# Nanobody mutations at a Luteolibacter ester cyclase interface

A cysteine within a proline-rich loop marks the nanobody's site on the target, an ester cyclase from Luteolibacter. All structures and effects described here come from structure prediction, with no binding measured.

Target sequence: MSIRTPSEVGRLWFGDMWNKRDTDLLRELMAPDATGIFEGGRTMTGPDDFIAFQREFLEAVPDLKVELLKSVSEGDEICVHWRGTGNHCGPGLGCPPSNKDIEFEGVTWLTVKNGQIVAGQDFWNQGGLMQHVGAV

Starting nanobody: EVQLVESGGGLVQPGGSLRLSCAASGYTFSLLIMGWYRQAPGKGREFVAAIYTDGRTKYADSVKGRFTISRDNSKNTVYLQMNSLRAEDTAVYYCAAYIPGRLLGKYWGQGTQVTVSS

The predicted pose of the binder on its target:
Amino acid sequence: MSIRTPSEVGRLWFGDMWNKRDTDLLRELMAPDATGIFEGGRTMTGPDDFIAFQREFLEAVPDLKVELLKSVSEGDEICVHWRGTGNHCGPGLGCPPSNKDIEFEGVTWLTVKNGQIVAGQDFWNQGGLMQHVGAV
Amino acid sequence: EVQLVESGGGLVQPGGSLRLSCAASGYTFSLLIMGWYRQAPGKGREFVAAIYTDGRTKYADSVKGRFTISRDNSKNTVYLQMNSLRAEDTAVYYCAAYIPGRLLGKYWGQGTQVTVSS
Repeated sequence: MSIRTPSEVGRLWFGDMWNKRDTDLLRELMAPDATGIFEGGRTMTGPDDFIAFQREFLEAVPDLKVELLKSVSEGDEICVHWRGTGNHCGPGLGCPPSNKDIEFEGVTWLTVKNGQIVAGQDFWNQGGLMQHVGAV
Repeated sequence: EVQLVESGGGLVQPGGSLRLSCAASGYTFSLLIMGWYRQAPGKGREFVAAIYTDGRTKYADSVKGRFTISRDNSKNTVYLQMNSLRAEDTAVYYCAAYIPGRLLGKYWGQGTQVTVSS
């Protein structure tokens, strides 16, 4: 029996989970009561909240690709530097489709226990992205 | 939560006209970007028109010159005037609202059916 390491969880999350739209894998990688701090201090709890966020983002950017650029882990903690790319051809990101290519980067801090994400927080320039697509 | 209720759909002959309305509540209407989308059977939801808070408008090429989006901030309502209707315009039309400056601030109505048939 093998339990995924924080590094393995991070690679799957910022790889196959996002890029294959794999919600079954999402449920494997995230604890049912996992907590996240997101956009403007808003919290999310568990896989269903994150699946809803993922669906809304993918509606706006159906061709989103996520690339893990770099990660550092120690103990139960992992920090991932990632990049997202795609085209804003769907509704969302605060406005109607802009049809602009987008590229944005961020850092995600995750706490992983027993092979599952139990806590996380994203740090990325949401305002810059929304300004680029004309939402602000 | 922003709530959106569409009305005005129906059956119309080719070349006819129809006016859709969408009443919004739960947010300051003048601060919303408003839009219309449509979905034909077996197809994805496609953009039709949008009107920004400053009055700028945007249209899909397929409806430009035939459809007009407008808003009445005193009635918290956005309209879609559809002229010169074609069979290809048959779809469920959805009202959408966006809160500028929020990544997760998009809202949909339940949709209203427009059928263009002789």

Numbering runs sequentially along each chain, without an antibody scheme. Initially, the binder's framework and complementarity-determining regions (CDRs) surround target loop P91–P97, while CDR3 also reaches target F53, F57 and W124. Each mutant is built on, and compared with, the best design so far.

Mutant 1. P100D+G101K places charges in CDR3, where P100 grazes target G94, A135 and V136, and G101 grazes target M130, A135 and V136. The prediction: essentially no change in binding. D100 finds no lasting partner and K101 only brushes target M130, so both charges probably stay solvated. The starting design is kept.

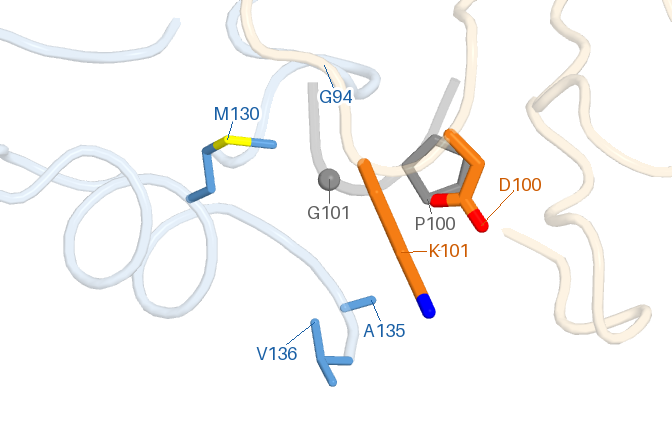
P100D+G101K near target G94, M130, A135 and V136, with old side chains gray, new ones orange and target residues blue. Each close-up shows one of several predicted models, with close polar atoms joined by dashes; the text goes by what most predictions agree on, which may be fewer bonds.

Mutant 2. G101N+L104M alters the peripheral G101 and CDR3 residue L104, which rests on target R42, F53 and E56. The pair is predicted to stabilize the complex and is carried forward. N101 remains marginal, while M104 exchanges target R42 for F38 and A52. Flexible methionine may fit this largely nonpolar surface better, although neither mutation is tested alone.

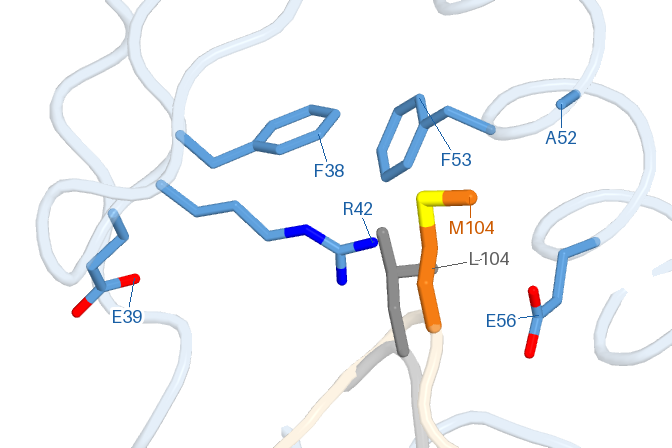
L104M near target F38, R42, A52, F53 and E56.

Mutant 3. Y52H+R102S replaces a CDR2 tyrosine lying against target P96 and a CDR3 arginine skimming target L93, G94 and M130. Relative to the best design so far, predicted affinity falls sharply. No reliable binding arrangement emerges, so contacts cannot explain the loss.

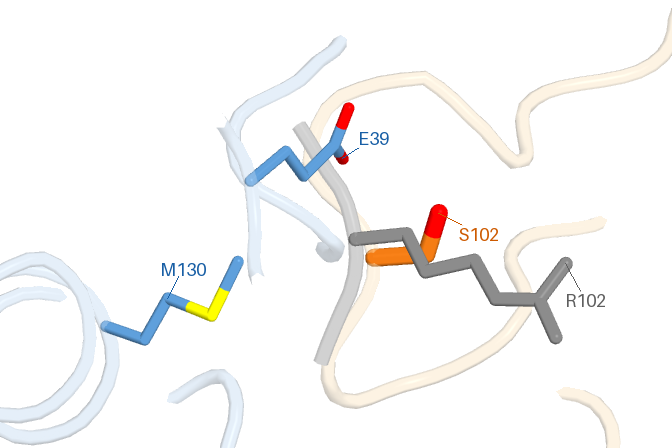
R102S near target E39 and M130.

Mutant 4. Y52H+K106T combines the same CDR2 mutation with one at CDR3 K106, which contacts target E56 and P91 and forms a salt bridge with E59. Introducing the pair greatly lowers predicted affinity. H52 leaves target P96, and T106 keeps only its backbone hydrogen bond to target E56. A loosened hold on the proline-rich loop is a plausible cause.

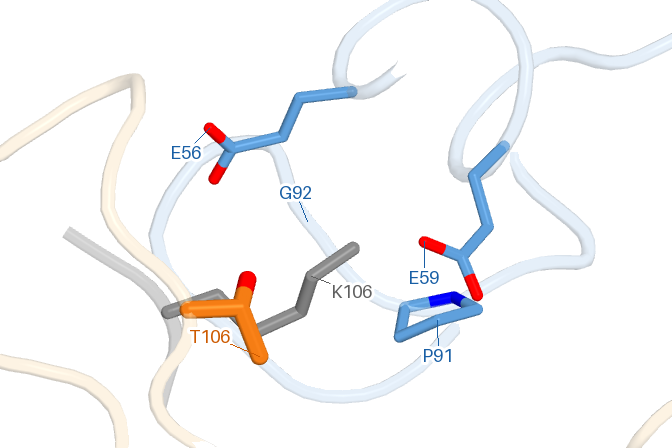
K106T near target E56, E59 and P91.

Mutant 5. P100Y+L103Y enlarges the loosely engaged P100 and CDR3 residue L103, which sits among target F53, F57, L93, W124, Q126 and M130. The computed verdict is beneficial, and both mutations are retained. Y100 lies against target V136. Y103 keeps the leucine's partners and adds target E39, with backbone hydrogen bonds to E39 and L93. Its ring may fill this aromatic pocket more completely, though either tyrosine could contribute.

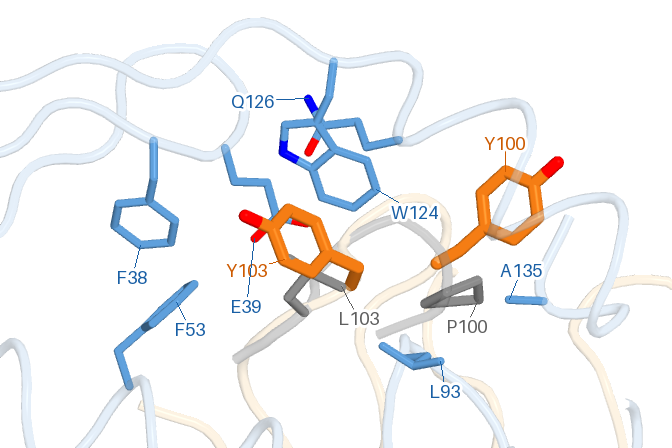
P100Y+L103Y near target E39, F53, L93, W124 and A135.

Mutant 6. Y52W+G105E changes Y52, on target P96, and CDR3 G105, whose backbone hydrogen-bonds to target E56. The prediction: a much worse binder. W52 retains target P96 and bonds to the G134 backbone, but E105 has no stable contact, and binder Y98 loses target P91 and its bond to C95. Repulsion from target E56, lost glycine flexibility or tryptophan's bulk could be responsible.

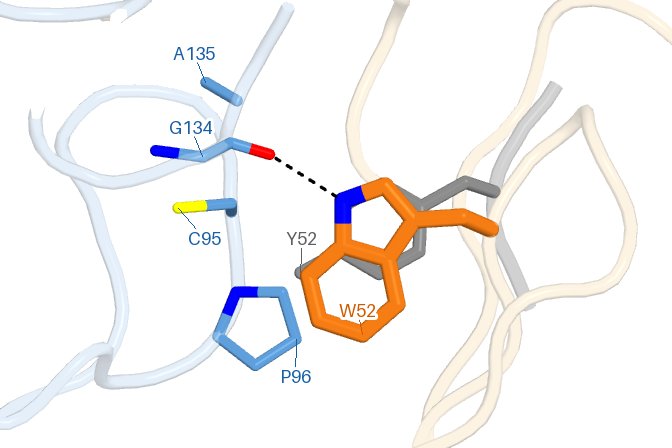
Y52W near target C95, P96 and G134.

Mutant 7. Y98L+N101Y affects CDR3, where Y98 lines target P91, G94, C95 and P96 and hydrogen-bonds to the C95 backbone, and N101 meets target V136. The pair strongly destabilizes the modelled complex, leaving the binder's placement uncertain. Leucine offers neither a flat ring nor a side-chain hydrogen bond, which may matter, as may bulk at position 101.

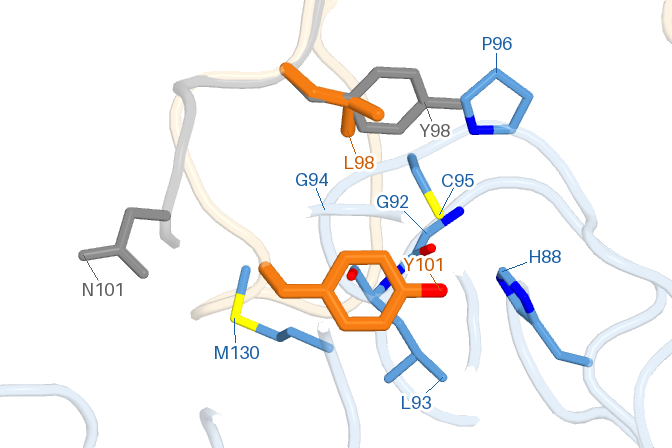
Y98L+N101Y overlaid on the earlier design's pose, near target G94, C95, P96 and M130.

Mutant 8. Y103H+K106L replaces the pocket tyrosine and the lysine contacting target E56, E59 and P91. Against the best design so far, computed affinity drops steeply. H103 holds target L93 and Q126 but loses F53, F57 and W124, among others, while L106 touches only target P91. The smaller, more polar histidine probably underfills the pocket.

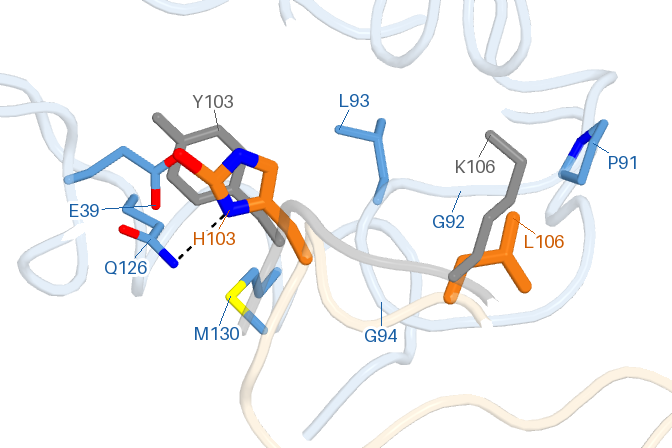
Y103H+K106L near target E39, P91, L93 and Q126.

Mutant 9. Y98N+R102K substitutes Y98, along the target loop, and R102, now against target E39 and near the like-charged R42. Introducing them reduces expected affinity substantially. No dependable structure results, so blaming the lost ring at position 98 remains conjecture.

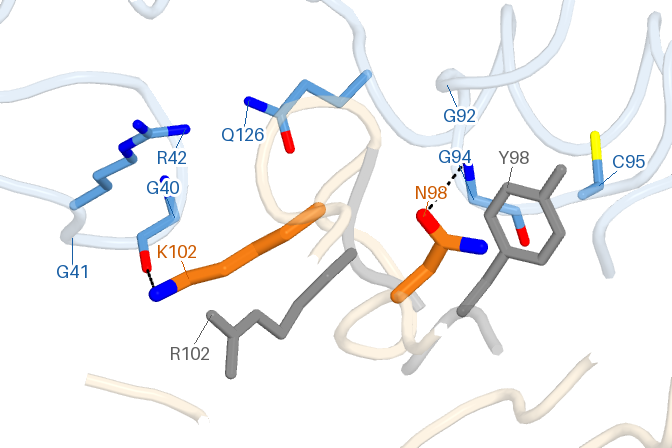
Y98N+R102K near target R42, G92, G94 and C95.

Mutant 10. R102N+K106Y removes the positive charges beside target E39 and E59. The predicted verdict is strongly detrimental. The docking is too uncertain to assign new contacts, though weaker attraction to this acidic surface is one possibility.

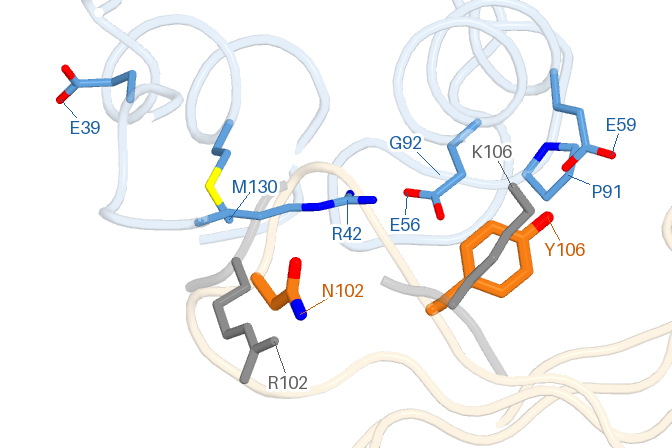
R102N+K106Y near target E39, R42, E56, E59 and P91.

Mutant 11. K58N+Y103H changes CDR2 K58, which hydrogen-bonds to the target P97 backbone, and the pocket residue Y103. The computed result: a far worse binder, with no well-defined orientation. Another loss involving H103 fits an underfilled pocket, but asparagine may also be too short to reach target P97.

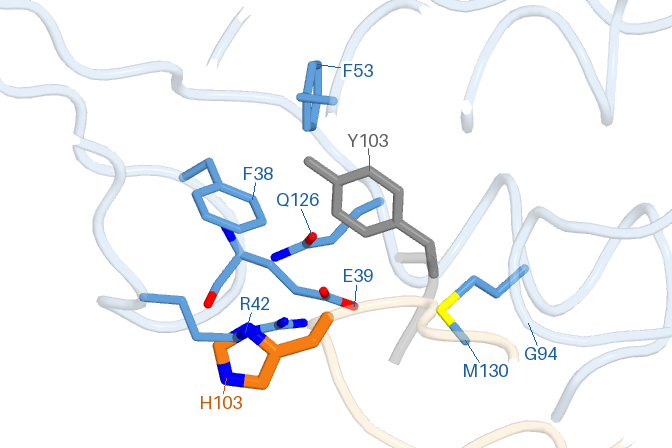
Y103H overlaid on the earlier design's pose, near target E39, F53, Q126 and M130.

Mutant 12. A50L+K106T enlarges CDR2 A50, which touches target P96, and shortens K106, beside target E56, E59 and P91. The combination is predicted to destabilize the complex severely. Its geometry is unresolved; leucine might crowd target P96, and threonine might fall short of P91, as in mutant 4.

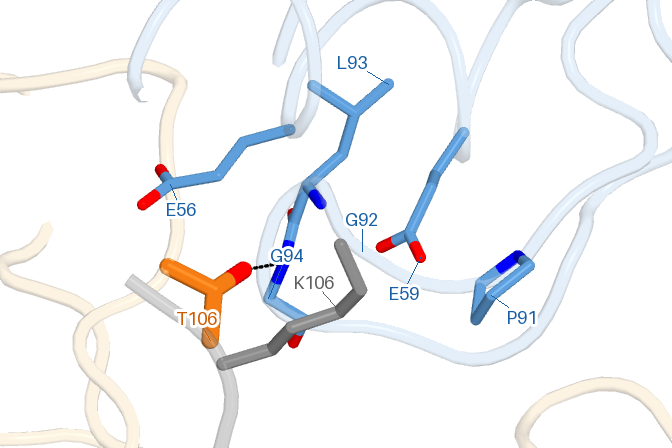
K106T near target E56, E59, P91 and G92.

Mutant 13. K58W+G105D alters residues that hydrogen-bond to target P97 and E56, respectively. Modelled affinity falls far below that of the best design so far, and no trustworthy contacts are available. As in mutant 6, an acid at position 105 may repel target E56, but the partner mutation again confounds the comparison.

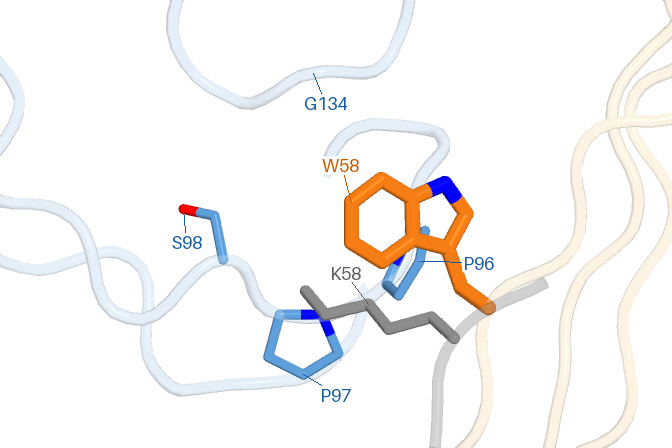
K58W near target P96, P97, S98 and G134.

Mutant 14. R102S+K106R shortens the arginine on target E39 and conservatively replaces the lysine paired with target E59. Introducing both lowers predicted affinity, though less drastically. R106 preserves the salt bridge, but S102 leaves target E39, Y98 loses its bond to target C95, and Y103 loses target F57. These losses suggest a less well seated CDR3.

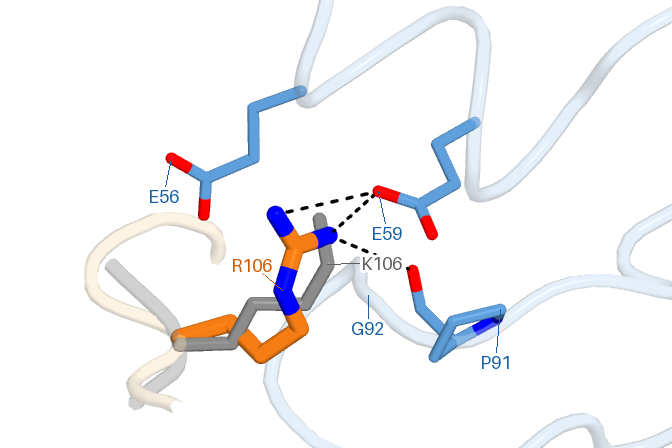
K106R near target E56, E59 and P91.

Mutant 15. Y103N+K106D exchanges the tyrosine among the target's aromatic residues and the lysine beside target E59. The computed verdict is highly detrimental, with no credible pose. Asparagine presumably leaves much of the pocket empty, while aspartate would face the acidic target residues E56 and E59.

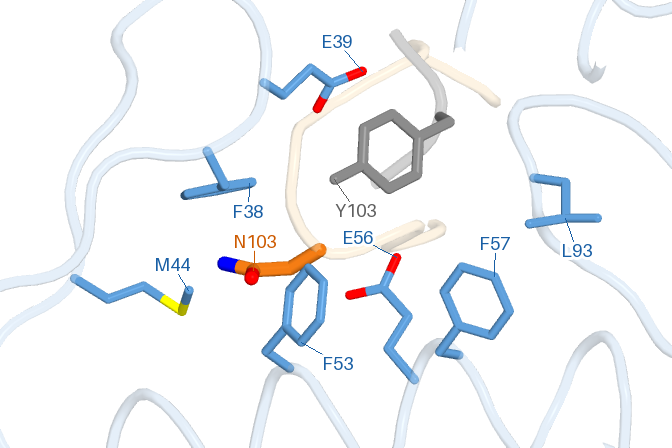
Y103N overlaid on the earlier design's pose, near target F38, F53, F57 and L93.

Mutant 16. Y98H+K106L replaces the ring on target P91, G94, C95 and P96 and the lysine bridging to target E59. The prediction: a better binder, and both mutations are kept. H98 trades target P96 for G92 and preserves the C95 hydrogen bond. L106 lies against target E56 and P91 and keeps the backbone bond to E56, so the salt bridge appears dispensable here. Mutant 8 shares K106L, which points to Y103H as its liability, unless H98 compensates for the leucine.

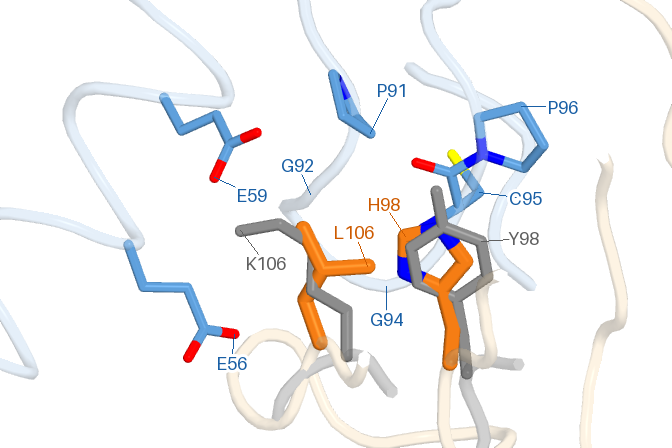
Y98H+K106L near target E56, E59, P91, G92 and C95.

The best design overall is mutant 16, which carries Y98H+P100Y+G101N+L103Y+L104M+K106L, all in CDR3. It is predicted to bind far better than the starting nanobody, with a confidently modelled interface.

Final sequence: EVQLVESGGGLVQPGGSLRLSCAASGYTFSLLIMGWYRQAPGKGREFVAAIYTDGRTKYADSVKGRFTISRDNSKNTVYLQMNSLRAEDTAVYYCAAHIYNRYMGLYWGQGTQVTVSS

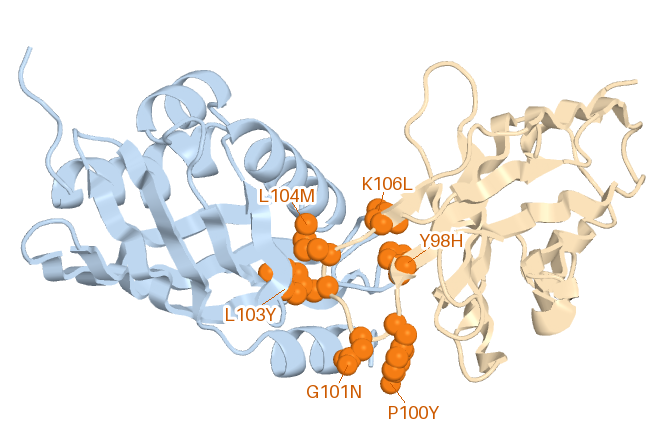
The final complex, with the target pale blue, the binder pale orange and side chains differing from the start as orange spheres.

## What the predictions favor

Because mutations come in pairs, preferences at single positions are inferred. The predictions favor a large hydrophobic side chain, preferably tyrosine, at binder position 103, among target F53, F57, L93 and W124. Flexible methionine at 104 suits target F38 and F53, while binder Y100 and N101 cover target V136.

Along the target's proline-rich loop, the favored binder has a hydrogen-bonding ring at 98 and a side chain at 106 that can lie against target P91, such as leucine or lysine. It retains Y37, F47, A50, Y52, K58 and W108 around that loop, along with R102 beside target E39 and G105 beside target E56.

The predictions argue against smaller polar residues at 103, removal of the ring at 98, acids at 105 or 106, threonine at 106, and the tested replacements of binder A50, Y52, K58 and R102.